# Mutating a minibinder against a transposase family protein

The target is a transposase family protein, possibly a single domain of it, and the binder is a 75-residue miniprotein.

Target sequence: MVPVGEEQRIWDLVWPDVDGVVVDGVEVVEDTVSIDVHAGQRATVCPACGMEASRVHSTYRRRLADRPIGGRRVVLRLMVRRFFCDNSACKRRTVAEQVEHLTTPYRHRTPAVARMVQAIGLAVGGRAGARLANYLPLRASRDVILREVRRLPDPPSGQVTVLGIDEFAFRRGATYGTVLI

Starting binder: DYDYERILEAKPKKINDEIEYLFKLKINNYLIELKVYVKGRKYRIYIYVDEDDMPDDKLMDIVDEVIEKHILPLV

Backbone model:
């Protein structure tokens, strides 16, 4: 095992755009690098009401695929805290912390990988893109690649438009009623 | 909506100055393990789901509701 301070320095060099992440460990098994991480932040912002949330409800581990390093797949194992939204006017009771440049709600790939998959799809299409992804390596099927390309922004709407069909989705939230003293 | 079933509730254990509660749940065919650590009026909750099941925020929102409605009253 690399000492914790050294692993943190390596993380800071390789992920310079990701602030506030603490590395808990790195493990290499076969062709996969697994990096255990958590956010050092004390609070998050509720996406529904915009208020700060700092009272911890619970913790779980979230798996994110990141860009390959040295011919190996990279998996981030992020310990995620869920916080109470204490704003009584908000319908959401809990929110998951998000880490800028690492997490997107409801996604299992980092934004960097999503952009990489998107670029592959634009350059060579879904089938050839899937073959290219295997060489990197990235786990990205033809369908994943096409889906990421489709997430590119639509043209700006005019005064009168024919509405396109997009998939939207997602609300985060369930509510907890526990008070700490 | 969701399906919920409590599979196992182990006898609470004292670990140092905390009491550990262990629950095993089935929620929408996901197997969830909860460890709840209680010290006085404070508690900590750890949620374990098989990483190969790729838990996301939607599942975790449901788990949070189950915890509030069905688990915390038992603790």
């Amino acid at each position: 095992m690399v000492p914790v301070g050294e692993e943190q320095r390596i993380w800071d060099l390789v992920w310079p755009d990701v602030d506030g992440v603490v590395v808990d460990g790195v493990e290499v098994v076969e062709d996969t690098v697994s990096i255990d991480v958590h956010a050092g932040q004390r609070a998050t912002v509720c996406p529904a009401c915009g208020m700060e949330a700092s009272r911890v409800h619970s913790t779980y581990r979230r798996r994110l695929a990141d860009r390959p390093i040295g011919g190996r797949r990279v998996v981030l194992r992020l310990m995620v805290r869920r916080f109470f939204c204490d704003n009584s006017a908000c319908k959401r009771r809990t929110v998951a912390e998000q880490v800028e440049h690492l997490t997107t709600p409801y996604r299992h790939r980092t934004p960097a990988v999503a952009r990489m998959v998107q670029a592959i799809g634009l350059a060579v299409g879904g089938r050839a893109g899937a073959r290219l992804a295997n060489y990197l390596p990235l786990r990205a099927s033809r369908d994943v690649i096409l889906r990421e390309v489709r997430r590119l922004p639509d043209p700006p709407s005019g005064q009168v438009t024919v509405l396109g069909i997009d998939e939207f989705a997602f609300r985060r939230g369930a509510t907890y009623g526990t008070v700490l003293i | 909506d969701y399906d919920y079933e409590r599979i196992l509730e182990a006898k609470p254990k004292k670990i140092n100055d905390e009491i550990e509660y262990l629950f095993k749940l089935k929620i929408n065919n996901y197997l969830i393990e909860l460890k709840v650590y209680v010290k006085g009026r404070k508690y900590r909750i750890y949620i374990y789901v098989d990483e190969d099941d790729m838990p996301d925020d939607k599942l975790m929102d449901i788990v949070d509701e189950v915890i509030e409605k069905h688990i915390l009253p038992l603790v």

The target site spans strand residues, including His57 to Arg61, Arg63, Arg82, Phe84 and Thr94, and loop residues, including Arg92, Arg93, Tyr106 and His108. All structures and effects on binding described here are computed, not measured. Each design mutates the running best, initially the starting binder, and is compared with it.

## Design 1: Y43H, D57E and D64S

Binder Tyr43 lies in strand 5, and Asp57 and Asp64 in the helix. Their contacts are unknown because the starting binder cannot be placed reliably. Judged against it, the variant's predicted hold on the target is firmer, and it becomes the running best.

Glu57 forms a salt bridge with target Arg62, lies against Pro105 and Tyr106, and hydrogen bonds to Gln98 and the Tyr106 backbone. Ser64 hydrogen bonds to target Thr94, while His43 finds no stable partner. Glutamate's extra reach may help, but the three contributions cannot be separated.

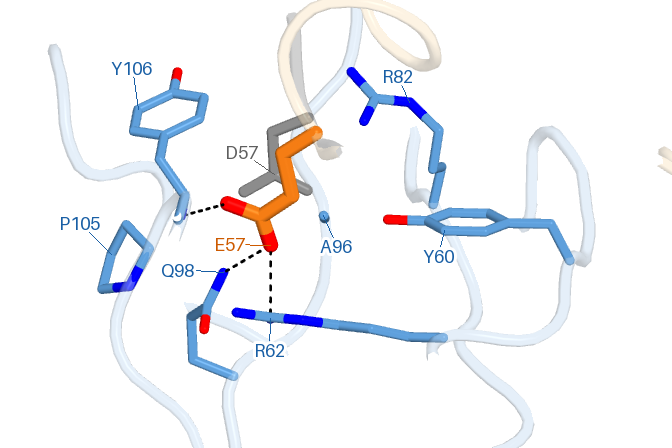
D57E near target Arg62, Gln98 and Tyr106, with the old side chain gray, the new one orange and target residues blue. Here and below, any dashes link polar atoms that lie close in one sampled model; some don't hold up in repeat predictions, and the text doesn't count them.

## Design 2: E57S

Serine replaces binder Glu57, the partner of target Arg62, Gln98, Pro105 and Tyr106. Introduced into the binder, E57S compromises the predicted affinity and is dropped.

No dependable binding mode emerges. Serine is short and neutral, so it probably cannot replace the salt bridge or span the same neighbors.

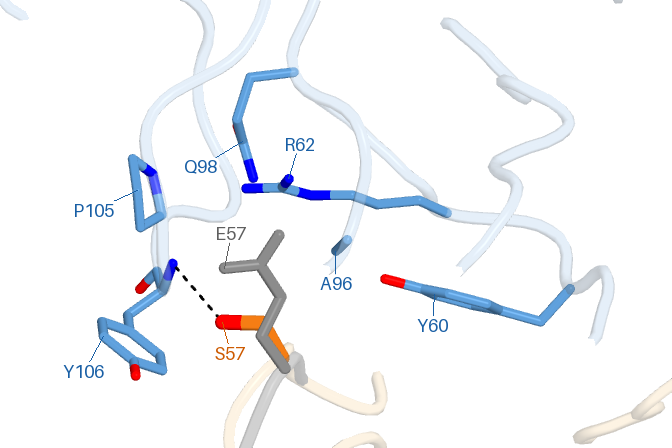
E57S with target Arg62, Gln98, Pro105 and Tyr106.

## Design 3: E57I

The same salt-bridging glutamate becomes isoleucine. The modelled interface is worse than that of the running best, so Glu57 stays.

Placement is again uncertain. Isoleucine offers more nonpolar surface than serine, but that apparently does not make up for a carboxylate's charge and hydrogen bonds.

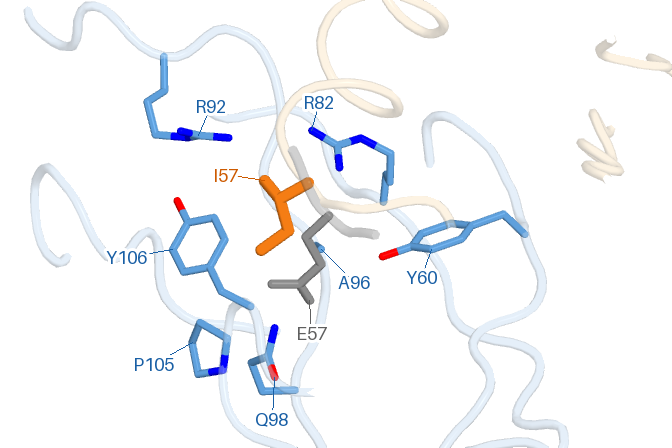
E57I with target Arg82, Arg92 and Tyr106.

## Design 4: E57I and E68Y

E57I is paired with a mutation of helix residue Glu68, which hydrogen bonds to target His57, contacts Phe84 and forms a salt bridge with Arg93. The variant's predicted hold is far looser, and it is discarded.

It has no reliable docking position. The decline exceeds that of E57I alone, suggesting that tyrosine adds a cost, perhaps through its bulk.

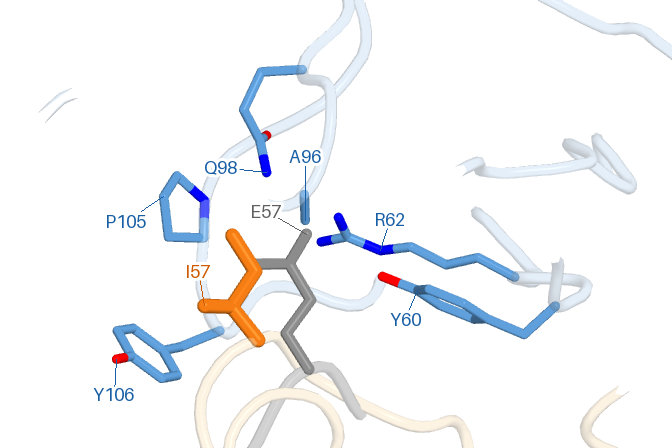
E57I with target Arg62, Gln98 and Tyr106.

## Design 5: Y46H, K58M and S64Q

Binder Tyr46, in strand 5, rests on target Thr59. In the helix, Lys58 lies against target Tyr106 and Ser64 hydrogen bonds to Thr94. Together the mutations severely compromise the predicted affinity, and none is kept.

The model cannot place this binder with confidence. Glutamine may be too long for the space serine occupies, but either accompanying mutation could be responsible.

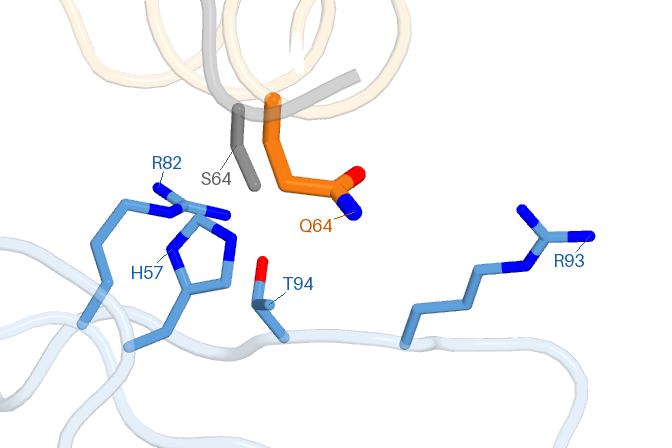
S64Q with target His57, Arg82, Arg93 and Thr94.

## Design 6: E68T

Threonine replaces binder Glu68, which touches target His57, Phe84 and Arg93. The modelled interface is better, making this the running best.

Thr68 keeps a hydrogen bond to target His57 but gives up the other contacts, including the salt bridge. Binder His43 now meets target Phe84 and hydrogen bonds to the His57 backbone. A smaller side chain plausibly lets the neighboring strand settle closer.

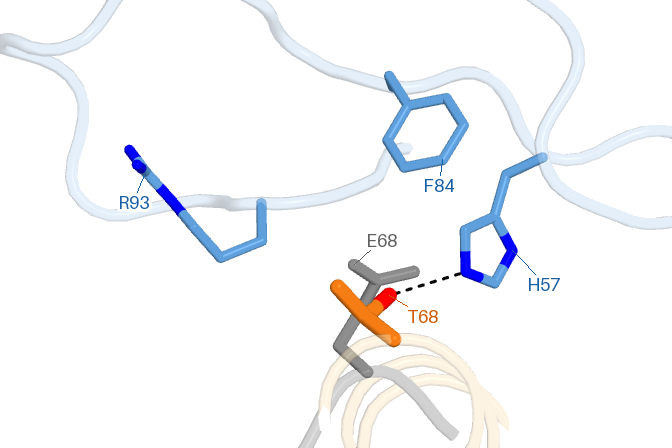
E68T with target His57, Phe84 and Arg93.

## Design 7: Y46F

This mutation removes the hydroxyl from binder Tyr46, which rests on target Thr59. The predicted hold is neither firmer nor looser, and tyrosine is retained.

Phe46 makes the same contact, suggesting that the ring does the packing and the hydroxyl contributes little.

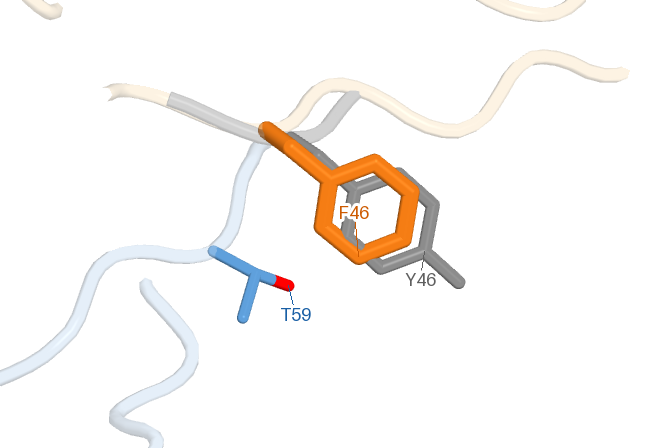
Y46F with target Thr59.

## Design 8: I45N and K58L

Binder Ile45, in strand 5, contacts target Ser58 and shares a backbone hydrogen bond with Thr59. Binder Lys58 leans on target Tyr106. The pair greatly compromises the predicted affinity and is rejected.

The binder docks differently, with Asn45 only grazing target Tyr176 and Leu58 brushing Tyr106. A polar side chain at 45 may unsettle the strand pairing, although K58L could also contribute.

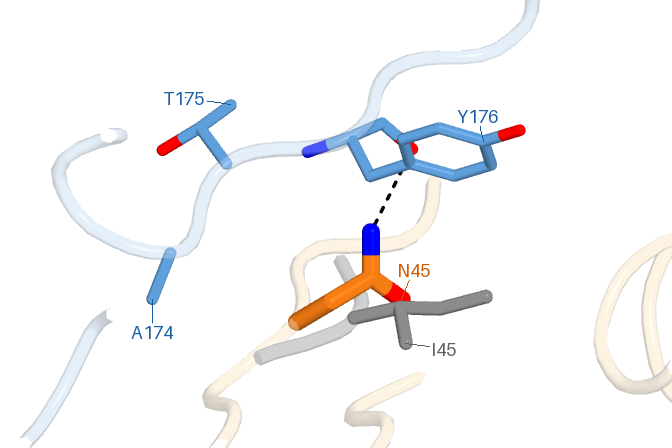
I45N with target Ala174, Thr175 and Tyr176, the old binder superimposed on the new pose.

## Design 9: M54F and E57I

Binder Met54, in the loop before the helix, contacts target Arg63. Glu57 retains its Arg62 salt bridge and its hold on target Tyr106. The modelled interface is worse, and the running best stands.

Phe54 lies against target His108, and Ile57 touches only Tyr106. As with E57I alone, packing seems a poor substitute for polar bonds.

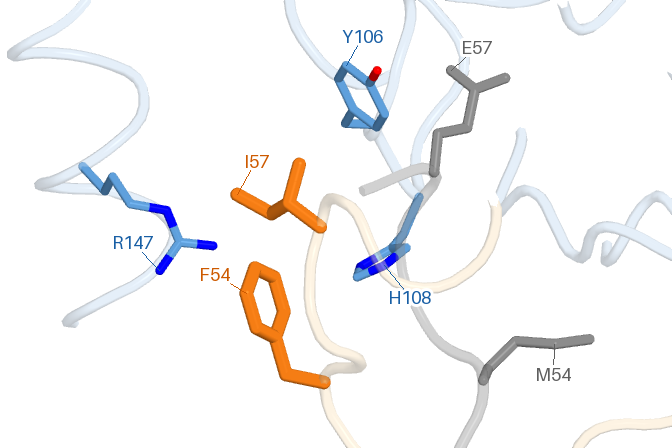
M54F and E57I with target Tyr106 and His108, the old binder superimposed on the new pose.

## Design 10: D56M and E57M

Methionines replace binder loop residue Asp56, which grazes target His108, and Glu57, the partner of target Arg62 and Tyr106. The predicted hold is looser, so both are dropped.

Met56 has no lasting contact, and Met57 keeps only the packing against target Tyr106. Binder Tyr46 gains target Met79, while Lys58 loses Tyr106. Methionine has glutamate's reach, so the removal of two negative charges is a plausible cause.

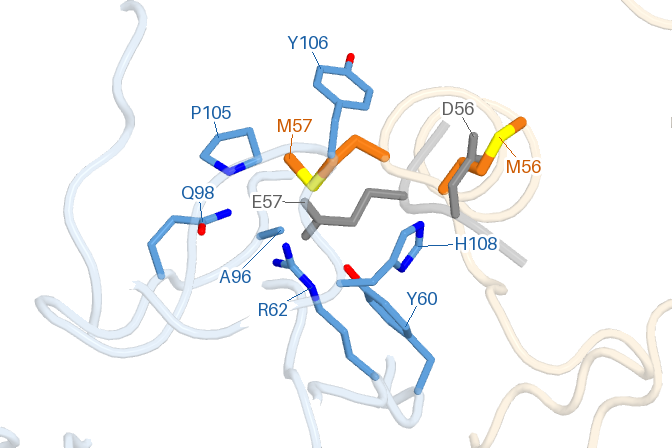
D56M and E57M with target Arg62, Tyr106 and His108.

## Design 11: E57A, M60Q and T68E

Three helix residues change: Glu57, paired with target Arg62; Met60, resting on target Tyr60; and Thr68, hydrogen bonded to target His57. The predicted affinity is heavily compromised, and the set is discarded.

No trustworthy pose remains. The variant removes a salt bridge, makes a hydrophobic contact residue polar and reverses E68T, any of which could cost it.

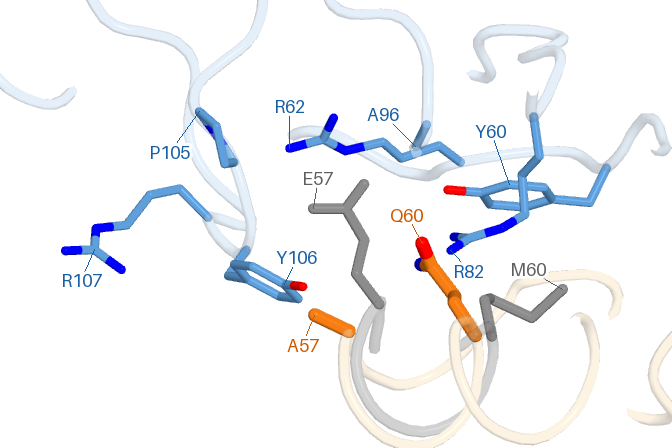
E57A and M60Q with target Tyr60, Arg62 and Tyr106, the variant superimposed on the earlier pose.

## Design 12: D56L and K58M

Binder Asp56 lightly touches target His108, and Lys58 contacts target Tyr106. The modelled interface is far worse, and neither mutation is kept.

The binder's position becomes uncertain even with Glu57 intact. The modest original contacts do not explain so large a decline, though both mutations replace charges with hydrophobic groups.

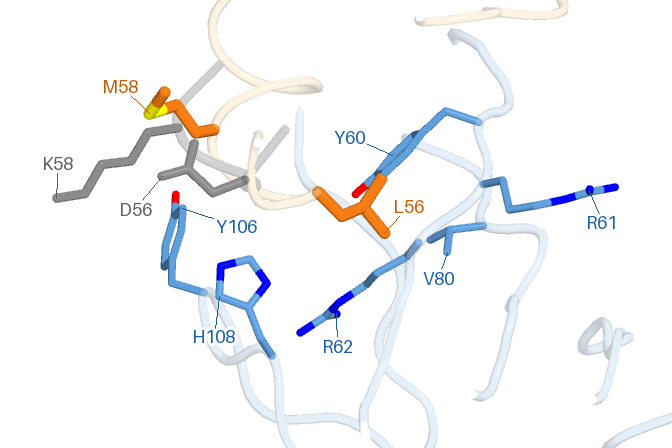
D56L and K58M with target Tyr106 and His108, the variant superimposed on the earlier pose.

## Design 13: D53E and D61Y

Binder loop residue Asp53 has no regular partner. Helix residue Asp61 forms salt bridges with target Arg82 and Arg92 and hydrogen bonds to Tyr106. The variant's predicted hold is firmer, and it becomes the running best.

Glu53 remains free, while Tyr61 lies against target Arg92 and hydrogen bonds to the Arg93 backbone. Binder Glu57 takes over Arg82 and Arg92, leaving target Arg62 and the Tyr106 backbone, and Lys58 loses Tyr106. In the binder loop, Glu51 and Asp52 gain bonds to target Arg63, and Met54 meets His108. The benefit may come from adding aromatic packing while both arginines stay paired, but neither mutation is tested alone.

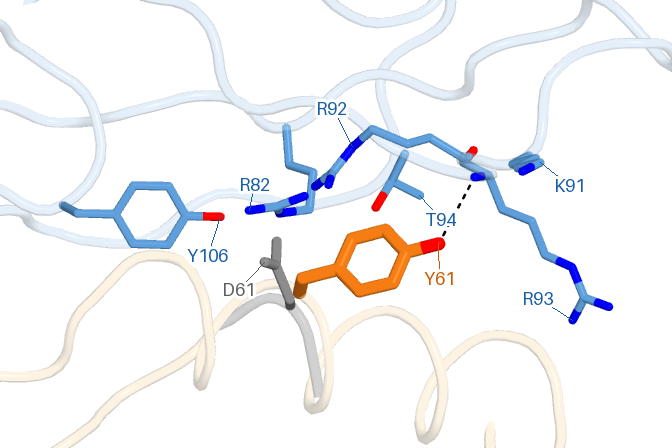
D61Y with target Arg82, Arg92, Arg93 and Tyr106.

## Design 14: Y46V, M54F and E57Y

Binder Tyr46 contacts target Thr59, Met54 contacts His108, and Glu57 pairs with Arg82 and Arg92 beside Tyr106. These mutations sharply compromise the predicted affinity and are rejected.

Val46 scarcely reaches target Thr59. Phe54 touches target His108 and Tyr106, and Tyr57 only Tyr106. Binder Ile45 gains a backbone hydrogen bond to Thr59, but Glu51 loses its own to Arg63. The missing salt bridges probably contribute to the decline.

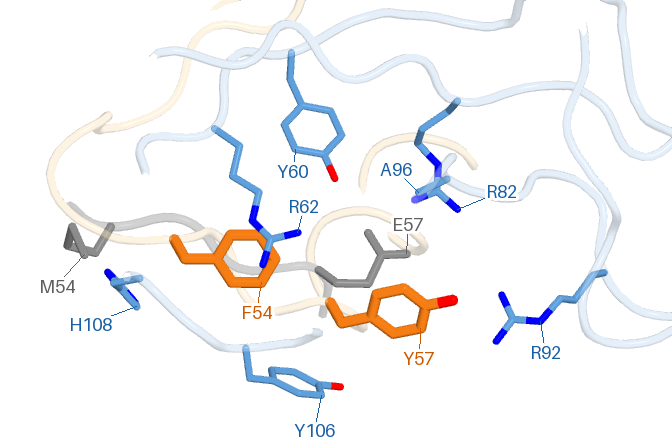
M54F and E57Y with target Arg82, Arg92, Tyr106 and His108.

## Design 15: I45L

Leucine replaces binder Ile45, which contacts target Ser58 and pairs with the Thr59 backbone. The modelled interface is about equal to that of the running best, which keeps isoleucine.

Leu45 preserves both interactions, so hydrophobic character and size appear to matter more than branching.

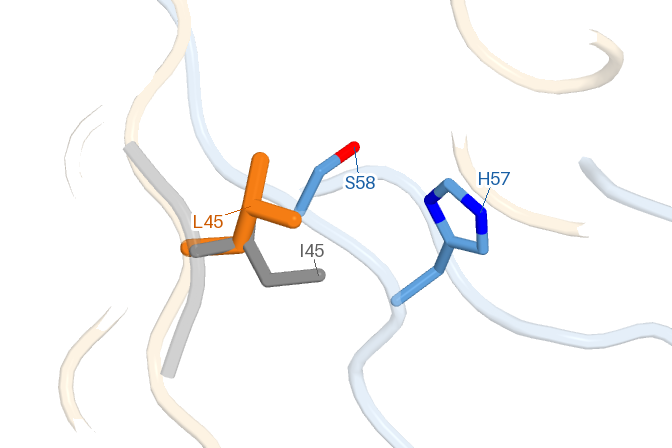
I45L with target His57 and Ser58.

## Design 16: P55D, E57D and Y61D

Binder loop residue Pro55 skims target His108, Glu57 pairs with target Arg82 and Arg92, and Tyr61 contacts Arg92 and Arg93. With aspartate at all three, the predicted hold is much looser, and the variant is dropped.

Asp55 touches target Arg62 and hydrogen bonds to His108. Asp57 binds the Tyr106 backbone, while Asp61 reclaims both arginines. Binder Ser64 gains contact with target Arg82, but Glu51 loses its backbone bond to Arg63 and Glu65 its salt bridge with Arg93. Extra negative charge is apparently not enough, even on this basic surface.

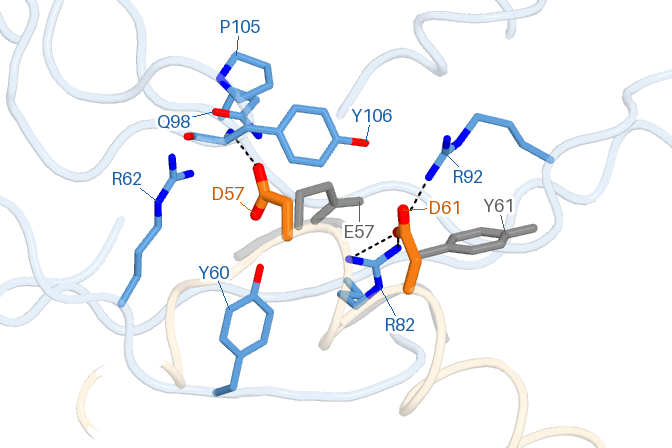
E57D and Y61D with target Arg82, Arg92 and Tyr106.

## Design 17: L72F

Binder Leu72, late in the helix, only brushes target Phe84. With L72F the predicted affinity is conserved, and leucine stays.

Phe72 rests against target His57 and Phe84. Binder Tyr61 gains target Thr94, while Glu51 loses a salt bridge with Arg61, so the changes may cancel.

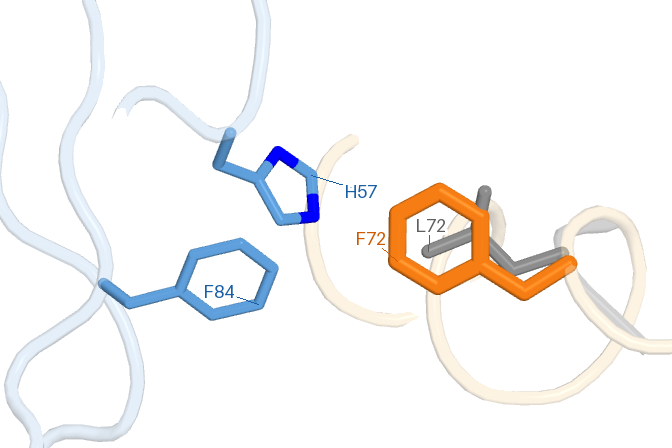
L72F with target His57 and Phe84.

## What the target asks of a binder

The best overall is design 13, carrying Y43H, D53E, D57E, D61Y, D64S and E68T. Its interface is confidently modelled, and its predicted binding is far better than the starting binder's.

Final binder: DYDYERILEAKPKKINDEIEYLFKLKINNYLIELKVYVKGRKHRIYIYVDEDEMPDEKLMYIVSEVITKHILPLV

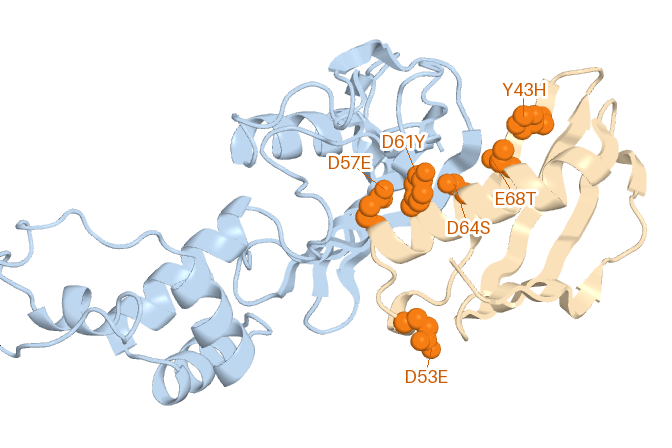
The final complex, with the target pale blue, the binder pale orange and the mutated side chains as orange spheres.

The predictions favor a binder strand whose residues 45 and 47 pair with the backbone of target Thr59 and rest hydrophobic side chains on Ser58. Isoleucine or leucine serves at 45, and tyrosine or phenylalanine at 46. In the binder loop, acidic Glu51 and Asp52 engage target Arg63, with Glu51 also reaching Arg61, while Met54 lies against His108.

Along the binder helix, the clearest preference is for glutamate at 57, within reach of target arginines. The favored combination adds tyrosine at 61 against target Arg92, and small hydroxyl side chains at 64 and 68 for target Thr94 and His57. Binder Met60, Glu65 and Ile67, never mutated alone, contact target Tyr60, Arg93 and His57 respectively.

The predictions argue against removing the charge at binder position 57 and, less directly, against a bulky ring at 68. Asparagine at 45, hydrophobic replacements at 56 and 58, and clustered aspartates also warrant caution, though these appear only in combinations.